Mutating a helical minibinder against a Dipteronia RNase H domain

The starting design was a helical minibinder of 78 residues, laid against an RNase H type-1 domain-containing protein from Dipteronia. The target sequence may represent just one domain of that protein.

Target: MLNVKDLCVDSKKMKNNRIVDWKPPAFDSLKFNVDGSVVGKPGPAGVGGVLRDFNGKILCLFSYHMGILDSNVAELWAIKIAMDLCLSNPMITGRSISIVSNSKVAVSWVNEGDFGSLDHYNIINDIRINMRSFGDVEVVHESRVFNSFADSLVKMGFSQSGDFVEWGDL

Starting design: DEKEREKKKIRVLELLTAVFRSLKDGSDTEEKRKRRRELIDEAKEILEELAGDPDNRRFVREFYQFVAELEAAMRRRQ

The two are predicted to dock like this:
Amino acid sequence: MLNVKDLCVDSKKMKNNRIVDWKPPAFDSLKFNVDGSVVGKPGPAGVGGVLRDFNGKILCLFSYHMGILDSNVAELWAIKIAMDLCLSNPMITGRSISIVSNSKVAVSWVNEGDFGSLDHYNIINDIRINMRSFGDVEVVHESRVFNSFADSLVKMGFSQSGDFVEWGDL
Amino acid sequence: DEKEREKKKIRVLELLTAVFRSLKDGSDTEEKRKRRRELIDEAKEILEELAGDPDNRRFVREFYQFVAELEAAMRRRQ
């Protein structure tokens, strides 16, 4: 249902809003949508992510409450956690994975190695090392509009529900 | 208001992640099966409330799909 409907099969003329559903990854690939956000500037941060296969089946969820961060660092942590989770699970290694963030800045830092400050160097370097170890993984940008599940997981993190990682049947 | 809407969305996520977690649990009892149904039913009620506002359409569609996935897994668990 999710994949076919995501191809705008449900796109009967929508009158007042352009609603865009989650976009599946390529056939037999996995997609990890991640998000990081802060309350205030700076402030408490939350990060979250959802891993899905090309049919939309949920394979992993995470939600973490982080300490005091700026928003760009929170987005980097969301990517790092997703990369670490992928690397940690033998059932996921060997697959093709797209880690998707709505932060152009964080994606640029990871892909281009731009280190705005020394504080970011270690986390960006860790992500890049783990991407090389994993093999077939990319970090890409997509608009927040496609990221509503991850956004909700971030907000759950702010509610002090406790940090979690949950794996589904693989 | 908007804060109340966000509380409802978080509650749906809490309910569905609790079901998701329960399905990975090794032991499966009648009480656990009944509890999962209760959590799903509560989540569906909230989703129906949210569906009344077109601004929630993406959330509602995505989380009804999550419900369907969980229900299928519950049937397979037997």
């Amino acid at each position: 249902m999710l994949n076919v409907k995501d191809l705008c099969v449900d796109s009967k003329k929508m009158k007042n809003n352009r609603i865009v559903d989650w976009k599946p990854p390529a056939f037999d690939s996995l997609k990890f949508n991640v998000d990081g956000s802060v309350v205030g500037k700076p402030g408490p941060a939350g990060v979250g992510g959802v891993l899905r296969d090309f049919n939309g089946k949920i394979l992993c969820l995470f939600s973490y409450h982080m300490g005091i961060l700026d928003s760009n660092v929170a987005e980097l942590w969301a990517i790092k956690i997703a990369m670490d989770l992928c690397l940690s699970n033998p059932m996921i290694t060997g697959r093709s994975i797209s880690i998707v963030s709505n932060s152009k800045v964080a994606v640029s830092w990871v892909n281009e190695g731009d280190f705005g400050s020394l504080d970011h160097y270690n986390i960006i370097n860790d992500i890049r090392i783990n991407m090389r170890s994993f093999g077939d993984v990319e970090v890409v940008h997509e608009s927040r509009v496609f990221n509503s599940f991850a956004d909700s997981l971030v907000k759950m993190g702010f509610s002090q529900s406790g940090d979690f990682v949950e794996w589904g049947d693989l | 208001d908007e804060k109340e809407r966000e509380k409802k969305k978080i509650r749906v996520l809490e309910l569905l992640t609790a079901v998701f977690r329960s399905l990975k649990d090794g032991s499966d009892t009648e009480e656990k099966r009944k509890r999962r149904r209760e959590l799903i039913d509560e989540a569906k009620e909230i989703l129906e409330e949210l569906a009344g506002d077109p601004d929630n359409r993406r959330f509602v569609r995505e989380f009804y799909q999550f419900v369907a996935e969980l229900e299928a897994a519950m049937r397979r668990r037997q």

Every structure and outcome here was computed, and none has been checked by experiment.

The binder met the target with its first and third helices. On helix 1, L13 lay against S152, L153 and M156 of a target helix, while F20 covered the target's I58, L61 and E166 to G168. Binder residues E6 and R21 formed salt bridges with the target's K155 and E166. On helix 3, E62, F63 and F66 gathered around the target's F149, and E69 hydrogen-bonded to the backbone of its I58.

Each candidate carried one or more binder mutations and was compared with the reference, the best design up to that point.

1. I10→F made a poorer predicted binder. In helix 1, I10 had only grazed the target's K155, M156 and S159. The phenylalanine leaned more firmly on M156 and S159, but the binder moved, suggesting that the rigid ring could not fit without disturbing the arrangement. I10 stayed.

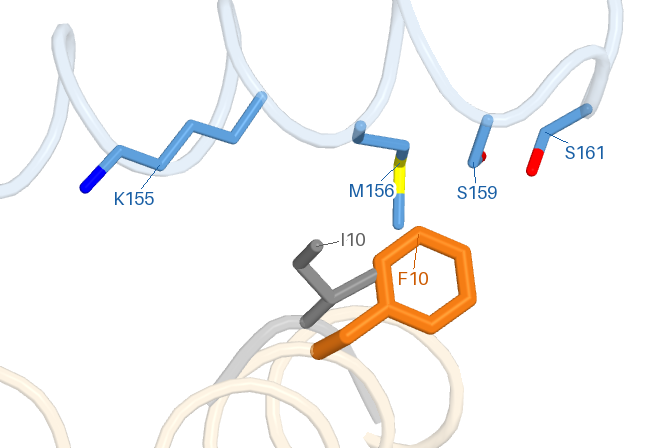
I10→F beside target K155, M156, S159 and S161, with the old side chain in gray, the new one in orange and target residues in blue. These views use one predicted model apiece and draw its polar contacts as dashes; the text follows the consensus of the predictions, so the two can differ.

2. T17→R outperformed the starting design in silico. The short threonine in helix 1 had hardly reached the target's L61, M156 and F164. Arginine rested against F164 and formed a salt bridge with E166, so its length and charge both plausibly helped. The binder also resettled, bringing its F59 and F63 onto the target's M156. This candidate became the reference.

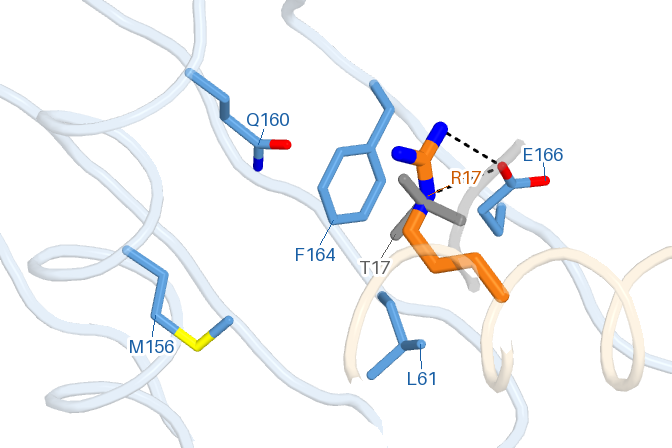
T17→R with target L61, M156, Q160, F164 and E166.

3. With E48→T/E62→G/F63→Q, the design was far less likely to bind, by the model. Position 48, in helix 2, stayed clear of the target. In helix 3, glycine gave up E62's hydrogen bonds to target S148 and S152 and its contact with F149, while glutamine only brushed a surface where F63 had covered F149 and M156. Glycine also tends to destabilize helices, but the blame could not be divided, and all three mutations were dropped.

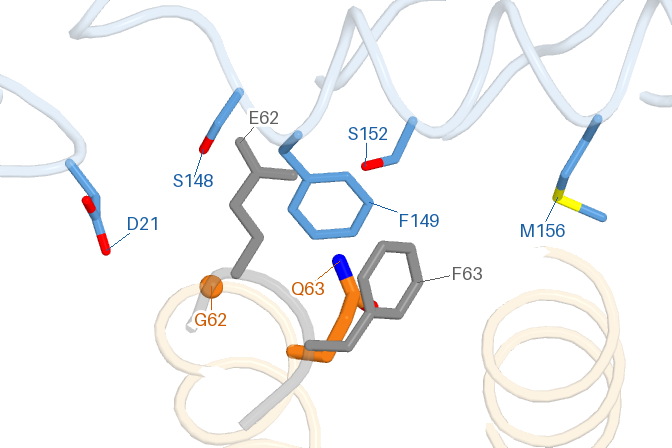
E62→G/F63→Q with target D21, S148, F149, S152 and M156.

4. E48→A/E71→W underperformed in silico and was set aside. Neither glutamate had held a lasting contact with the target, and A48 made none either. W71, in helix 3, found the target's V4, K5 and C8, with the binder in a different pose. An exposed tryptophan may have favored a competing placement, though it was never tested alone.

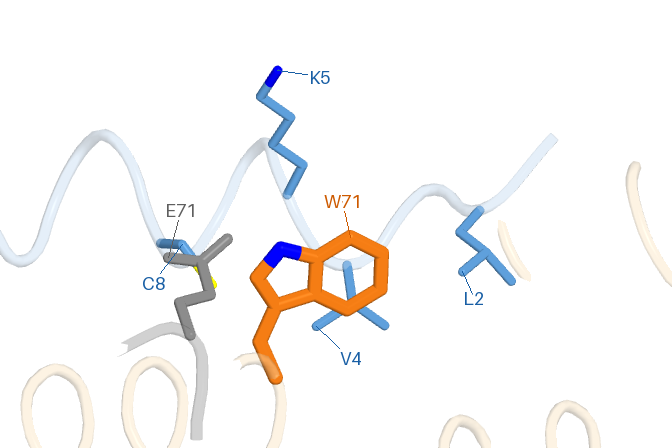
E71→W with target L2, V4, K5 and C8.

5. L23→D/F59→Y/F66→I gave a much poorer predicted binder. D23 lost the leucine's faint contact with target D169, a like charge, while Y59 kept the phenylalanine's contact with M156 and added S159. F66 had spanned the target's I58, L61 and F149. In the displaced binder, I66 kept F149 but otherwise met S152, L153 and M156, and binder E62 came away from S148 and F149. Losing the ring that bridged target strand and helix was a plausible, unproven cause. The reference stood.

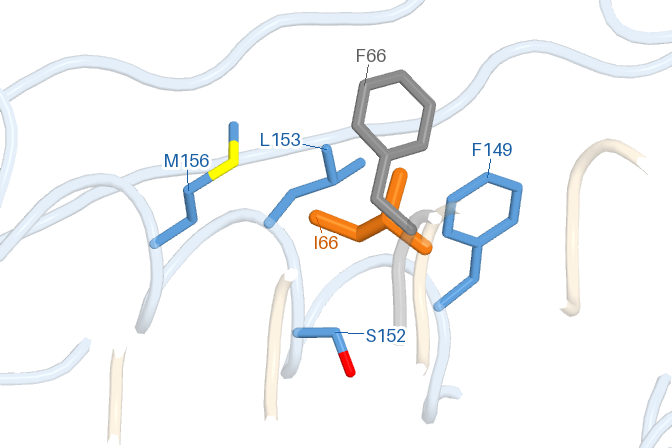
F66→I with target F149, S152, L153 and M156, the old binder laid onto the new pose.

6. E69→V left the design much less likely to bind, by the model. In the reference, this helix 3 glutamate formed a salt bridge with the target's R52 and lay against I58. Valine only skimmed G56, K57 and I58, and the binder slid. Short, branched and unable to hydrogen-bond through its side chain, valine probably lacked the reach and polarity for this spot. It was rejected.

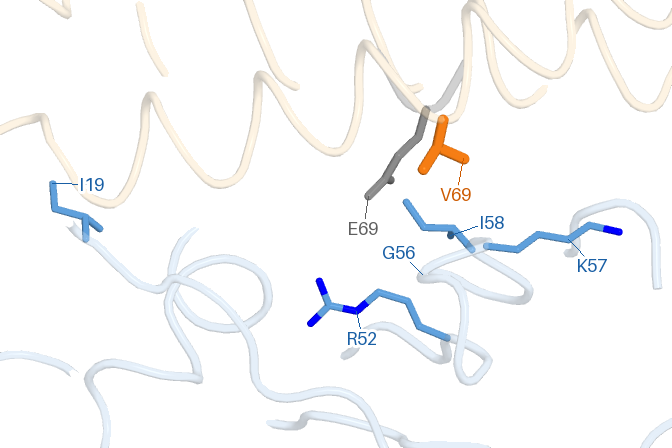
E69→V with target I19, R52, G56, K57 and I58.

7. F20→S underperformed by a wide margin in silico. The helix 1 phenylalanine had nestled among the target's I58, E166, W167 and G168. With serine there, the model could not place the binder reliably, so no new contacts could be read. The large nonpolar ring appeared to be an anchor that a small hydroxyl side chain could not replace, and it was retained.

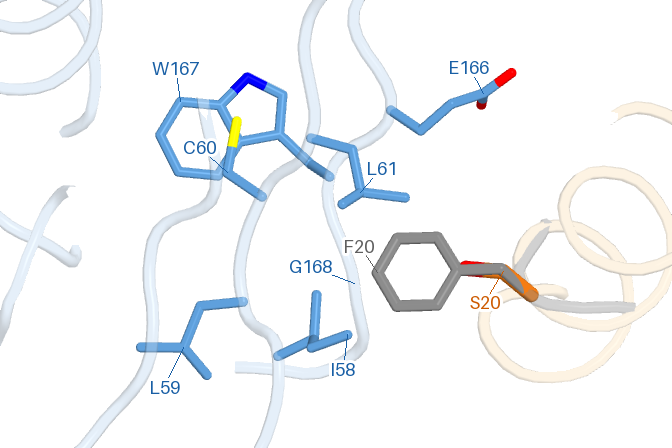
F20→S with target I58 to L61 and E166 to G168, the variant laid onto the earlier design's pose.

8. K9→I/K24→R produced a better predicted binder. Position 9 merely exchanged a light touch on target M156 for one on S152. Further along helix 1, K24 had rested on the target's W167 and G168, whereas arginine formed a salt bridge with E166 and a hydrogen bond to the W167 backbone. The binder also adjusted, settling I10 against target K155 and M156. Arginine's broad hydrogen-bonding head looked the likelier contributor, but the pair entered the reference together.

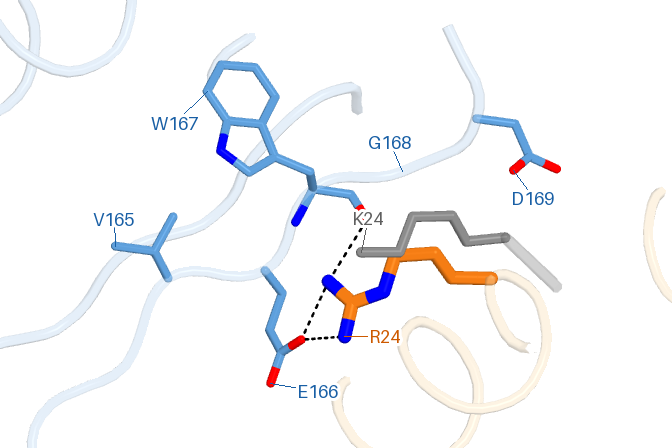
K24→R with target V165, E166, W167, G168 and D169.

9. R24→H was less likely to bind, by the model. Histidine abandoned the salt bridge to target E166 and the bond to the W167 backbone, instead lying against G168 and D169 and hydrogen-bonding to the latter. Shorter and mostly uncharged, it seemed a weaker match for this acidic stretch of the target. R24 remained.

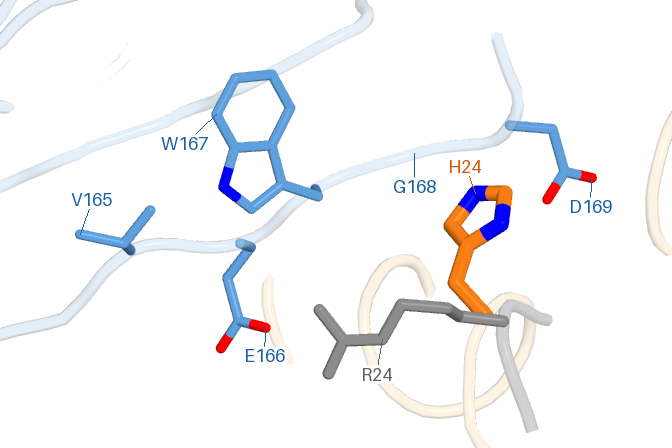
R24→H with target V165, E166, W167, G168 and D169.

10. E69→Q outperformed the reference in silico and replaced it. By this stage, E69 was touching the target's K57 and hydrogen-bonding to the I58 backbone, without its earlier salt bridge. Glutamine preserved that arrangement and added contact with I58, while binder R58 gained a bond to the backbone of target I19. Taken with the valine result, this suggested that position 69 needed length and hydrogen bonding more than negative charge.

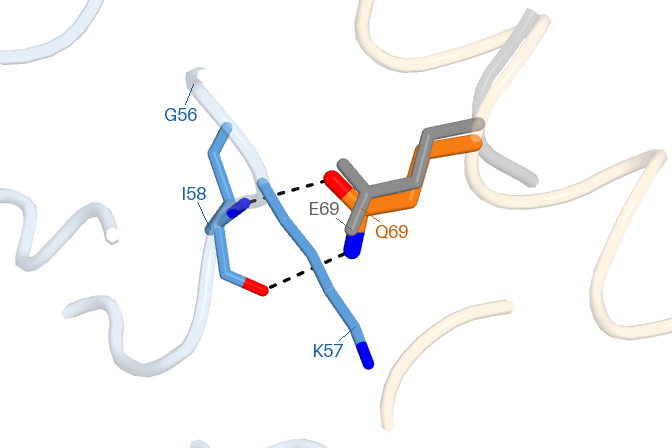
E69→Q with target G56, K57 and I58.

11. R17→V/F63→A/R77→K made the design more likely to bind, by the model. Valine gave up the salt bridge to target E166 but still sat against F164. Alanine kept contact with target F149 and lost S148, and position 77 remained off the interface. Elsewhere, binder E14 reached target S161, and R24 regained a bond to the W167 backbone that had lapsed in the previous candidate. Smaller side chains may have let the helices seat better, though no single mutation could be credited. All three were carried forward.

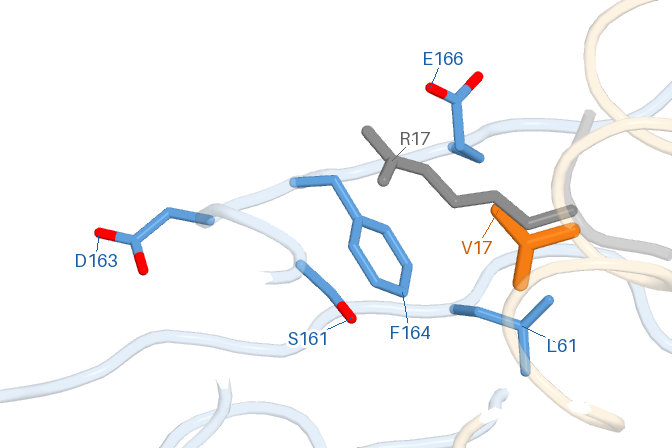
R17→V with target L61, S161, D163, F164 and E166.

12. V60→I was neither a better nor a poorer predicted binder. Neither side chain at this helix 3 position engaged the target consistently, so the extra methylene had little to offer, although binder R24 picked up contact with target W167. The reference kept V60.

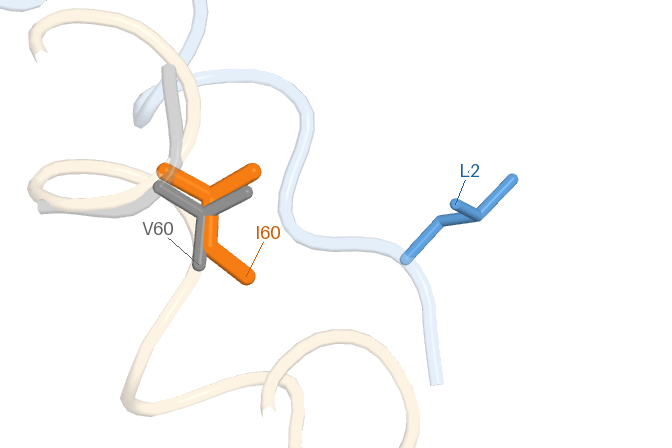
V60→I with target L2.

13. E6→S/I10→K/R57→A performed about like the reference in silico. S6 let go of the target's K155, and A57 of its L2. K10 traded the isoleucine's contact with K155 and M156 for a hydrogen bond to S159. New bonds from binder R5 and the D55 backbone to target N147 may have offset the losses, or those outlying contacts may have mattered little. The mutations were not adopted.

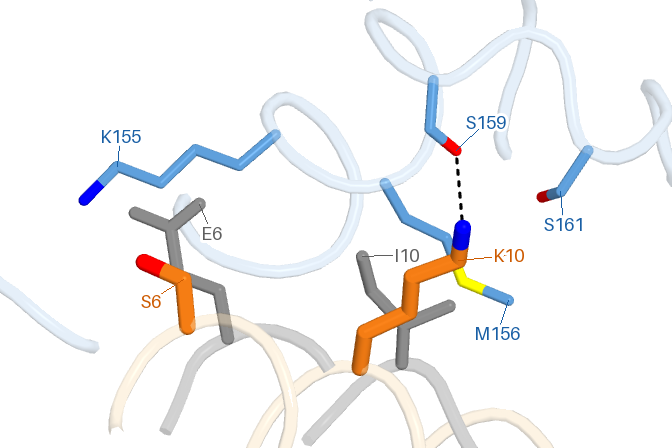
I10→K/E6→S with target K155, M156, S159 and S161.

14. I40→V/R58→Q/R61→L left the design about as likely to bind, by the model. Position 40, in helix 2, was away from the interface. In helix 3, Q58 touched target S148 in place of the arginine's backbone bond to V145, and L61 lost R61's salt bridge to target D21. These charged side chains therefore seemed dispensable, but with nothing gained, the reference was unchanged.

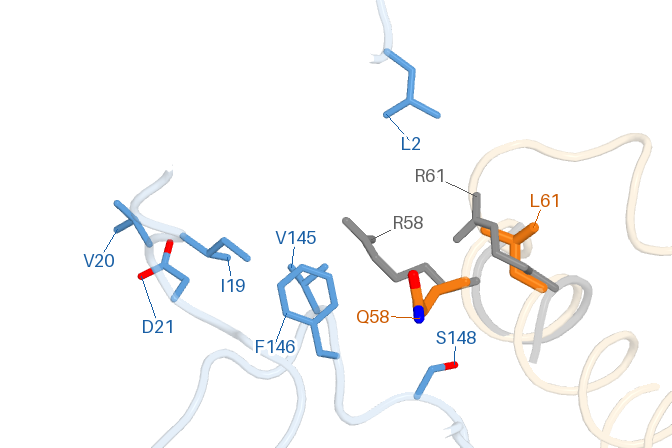
R58→Q/R61→L with target L2, I19, V20, D21, V145, F146 and S148.

15. I9→S gave an equivalent predicted binder, and I9 was kept. Both side chains only brushed the target's S152, though some contacts elsewhere rearranged. Isoleucine's nonpolar bulk apparently added little. That pointed toward R24 as the source of the gain in candidate 8, without excluding a benefit from removing K9.

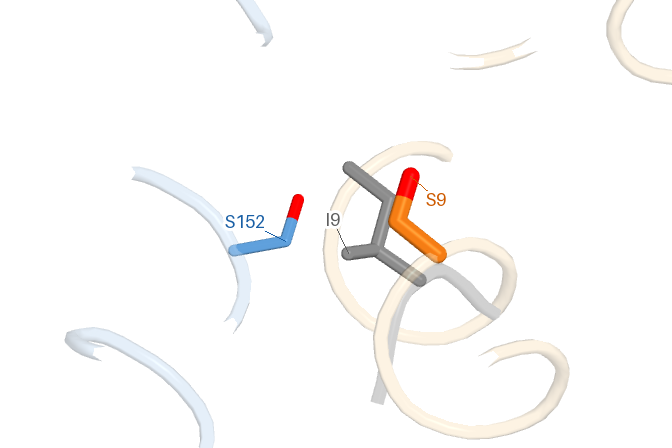
I9→S with target S152.

16. R58→Q, on its own, matched the reference in silico. Glutamine released the target's V145, including the backbone hydrogen bond, and settled against D21 and S148. As in candidate 14, the position seemed content with either long polar side chain. The reference retained R58.

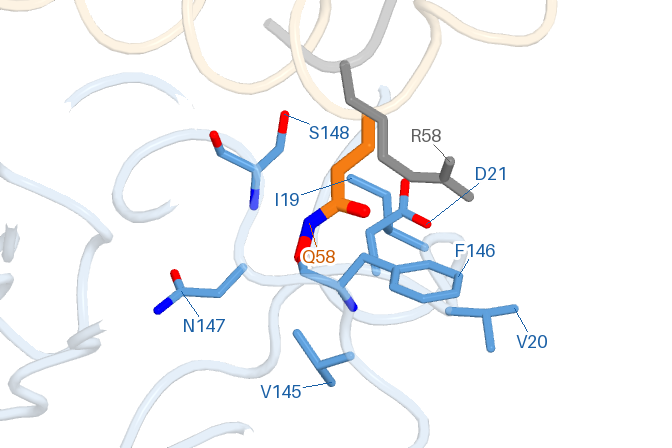
R58→Q with target I19, V20, D21 and V145 to S148.

The best design overall was candidate 11, which differed from the start by K9→I/T17→V/K24→R/F63→A/E69→Q/R77→K. It was a far better predicted binder than the starting design, and its interface was modelled with confidence.

Final design: DEKEREKKIIRVLELLVAVFRSLRDGSDTEEKRKRRRELIDEAKEILEELAGDPDNRRFVREAYQFVAQLEAAMRRKQ

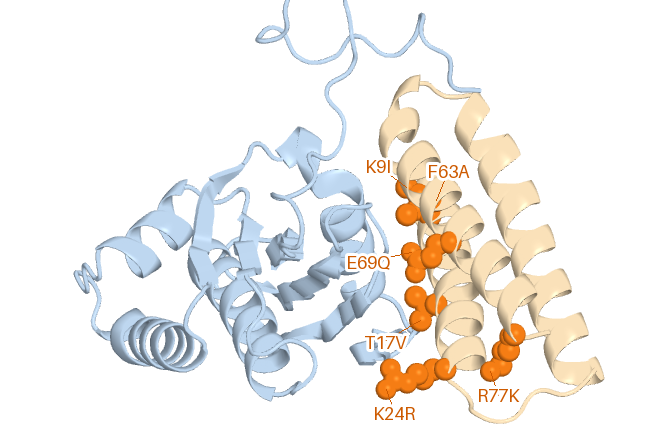
The final complex, with the target in pale blue, the binder in pale orange and side chains that differ from the start as orange spheres.

For this target, the predictions favored a nonpolar center led by a large ring at binder position 20, set among the target's I58, L61 and E166 to G168. Binder L13 and F66 covered the target's F149 and its surroundings, and E62 paired with target R52, although L13 was never varied and the other two were changed only alongside further mutations. Position 17 did well with side chains that lay against target F164, whether arginine or valine, and position 63 could be as small as alanine.

Around that center, the predictions favored long hydrogen-bonding side chains that reached the target's backbone: arginine at binder position 24 for W167 and G168, and glutamine at 69 for I58. Positions 6, 9, 57, 58, 60 and 61 tolerated the substitutions tried. The model argued most strongly against serine at 20, valine at 69, and the combinations that stripped E62 or F66, and it also disfavored phenylalanine at 10, histidine at 24 and the pair that put an exposed tryptophan at 71.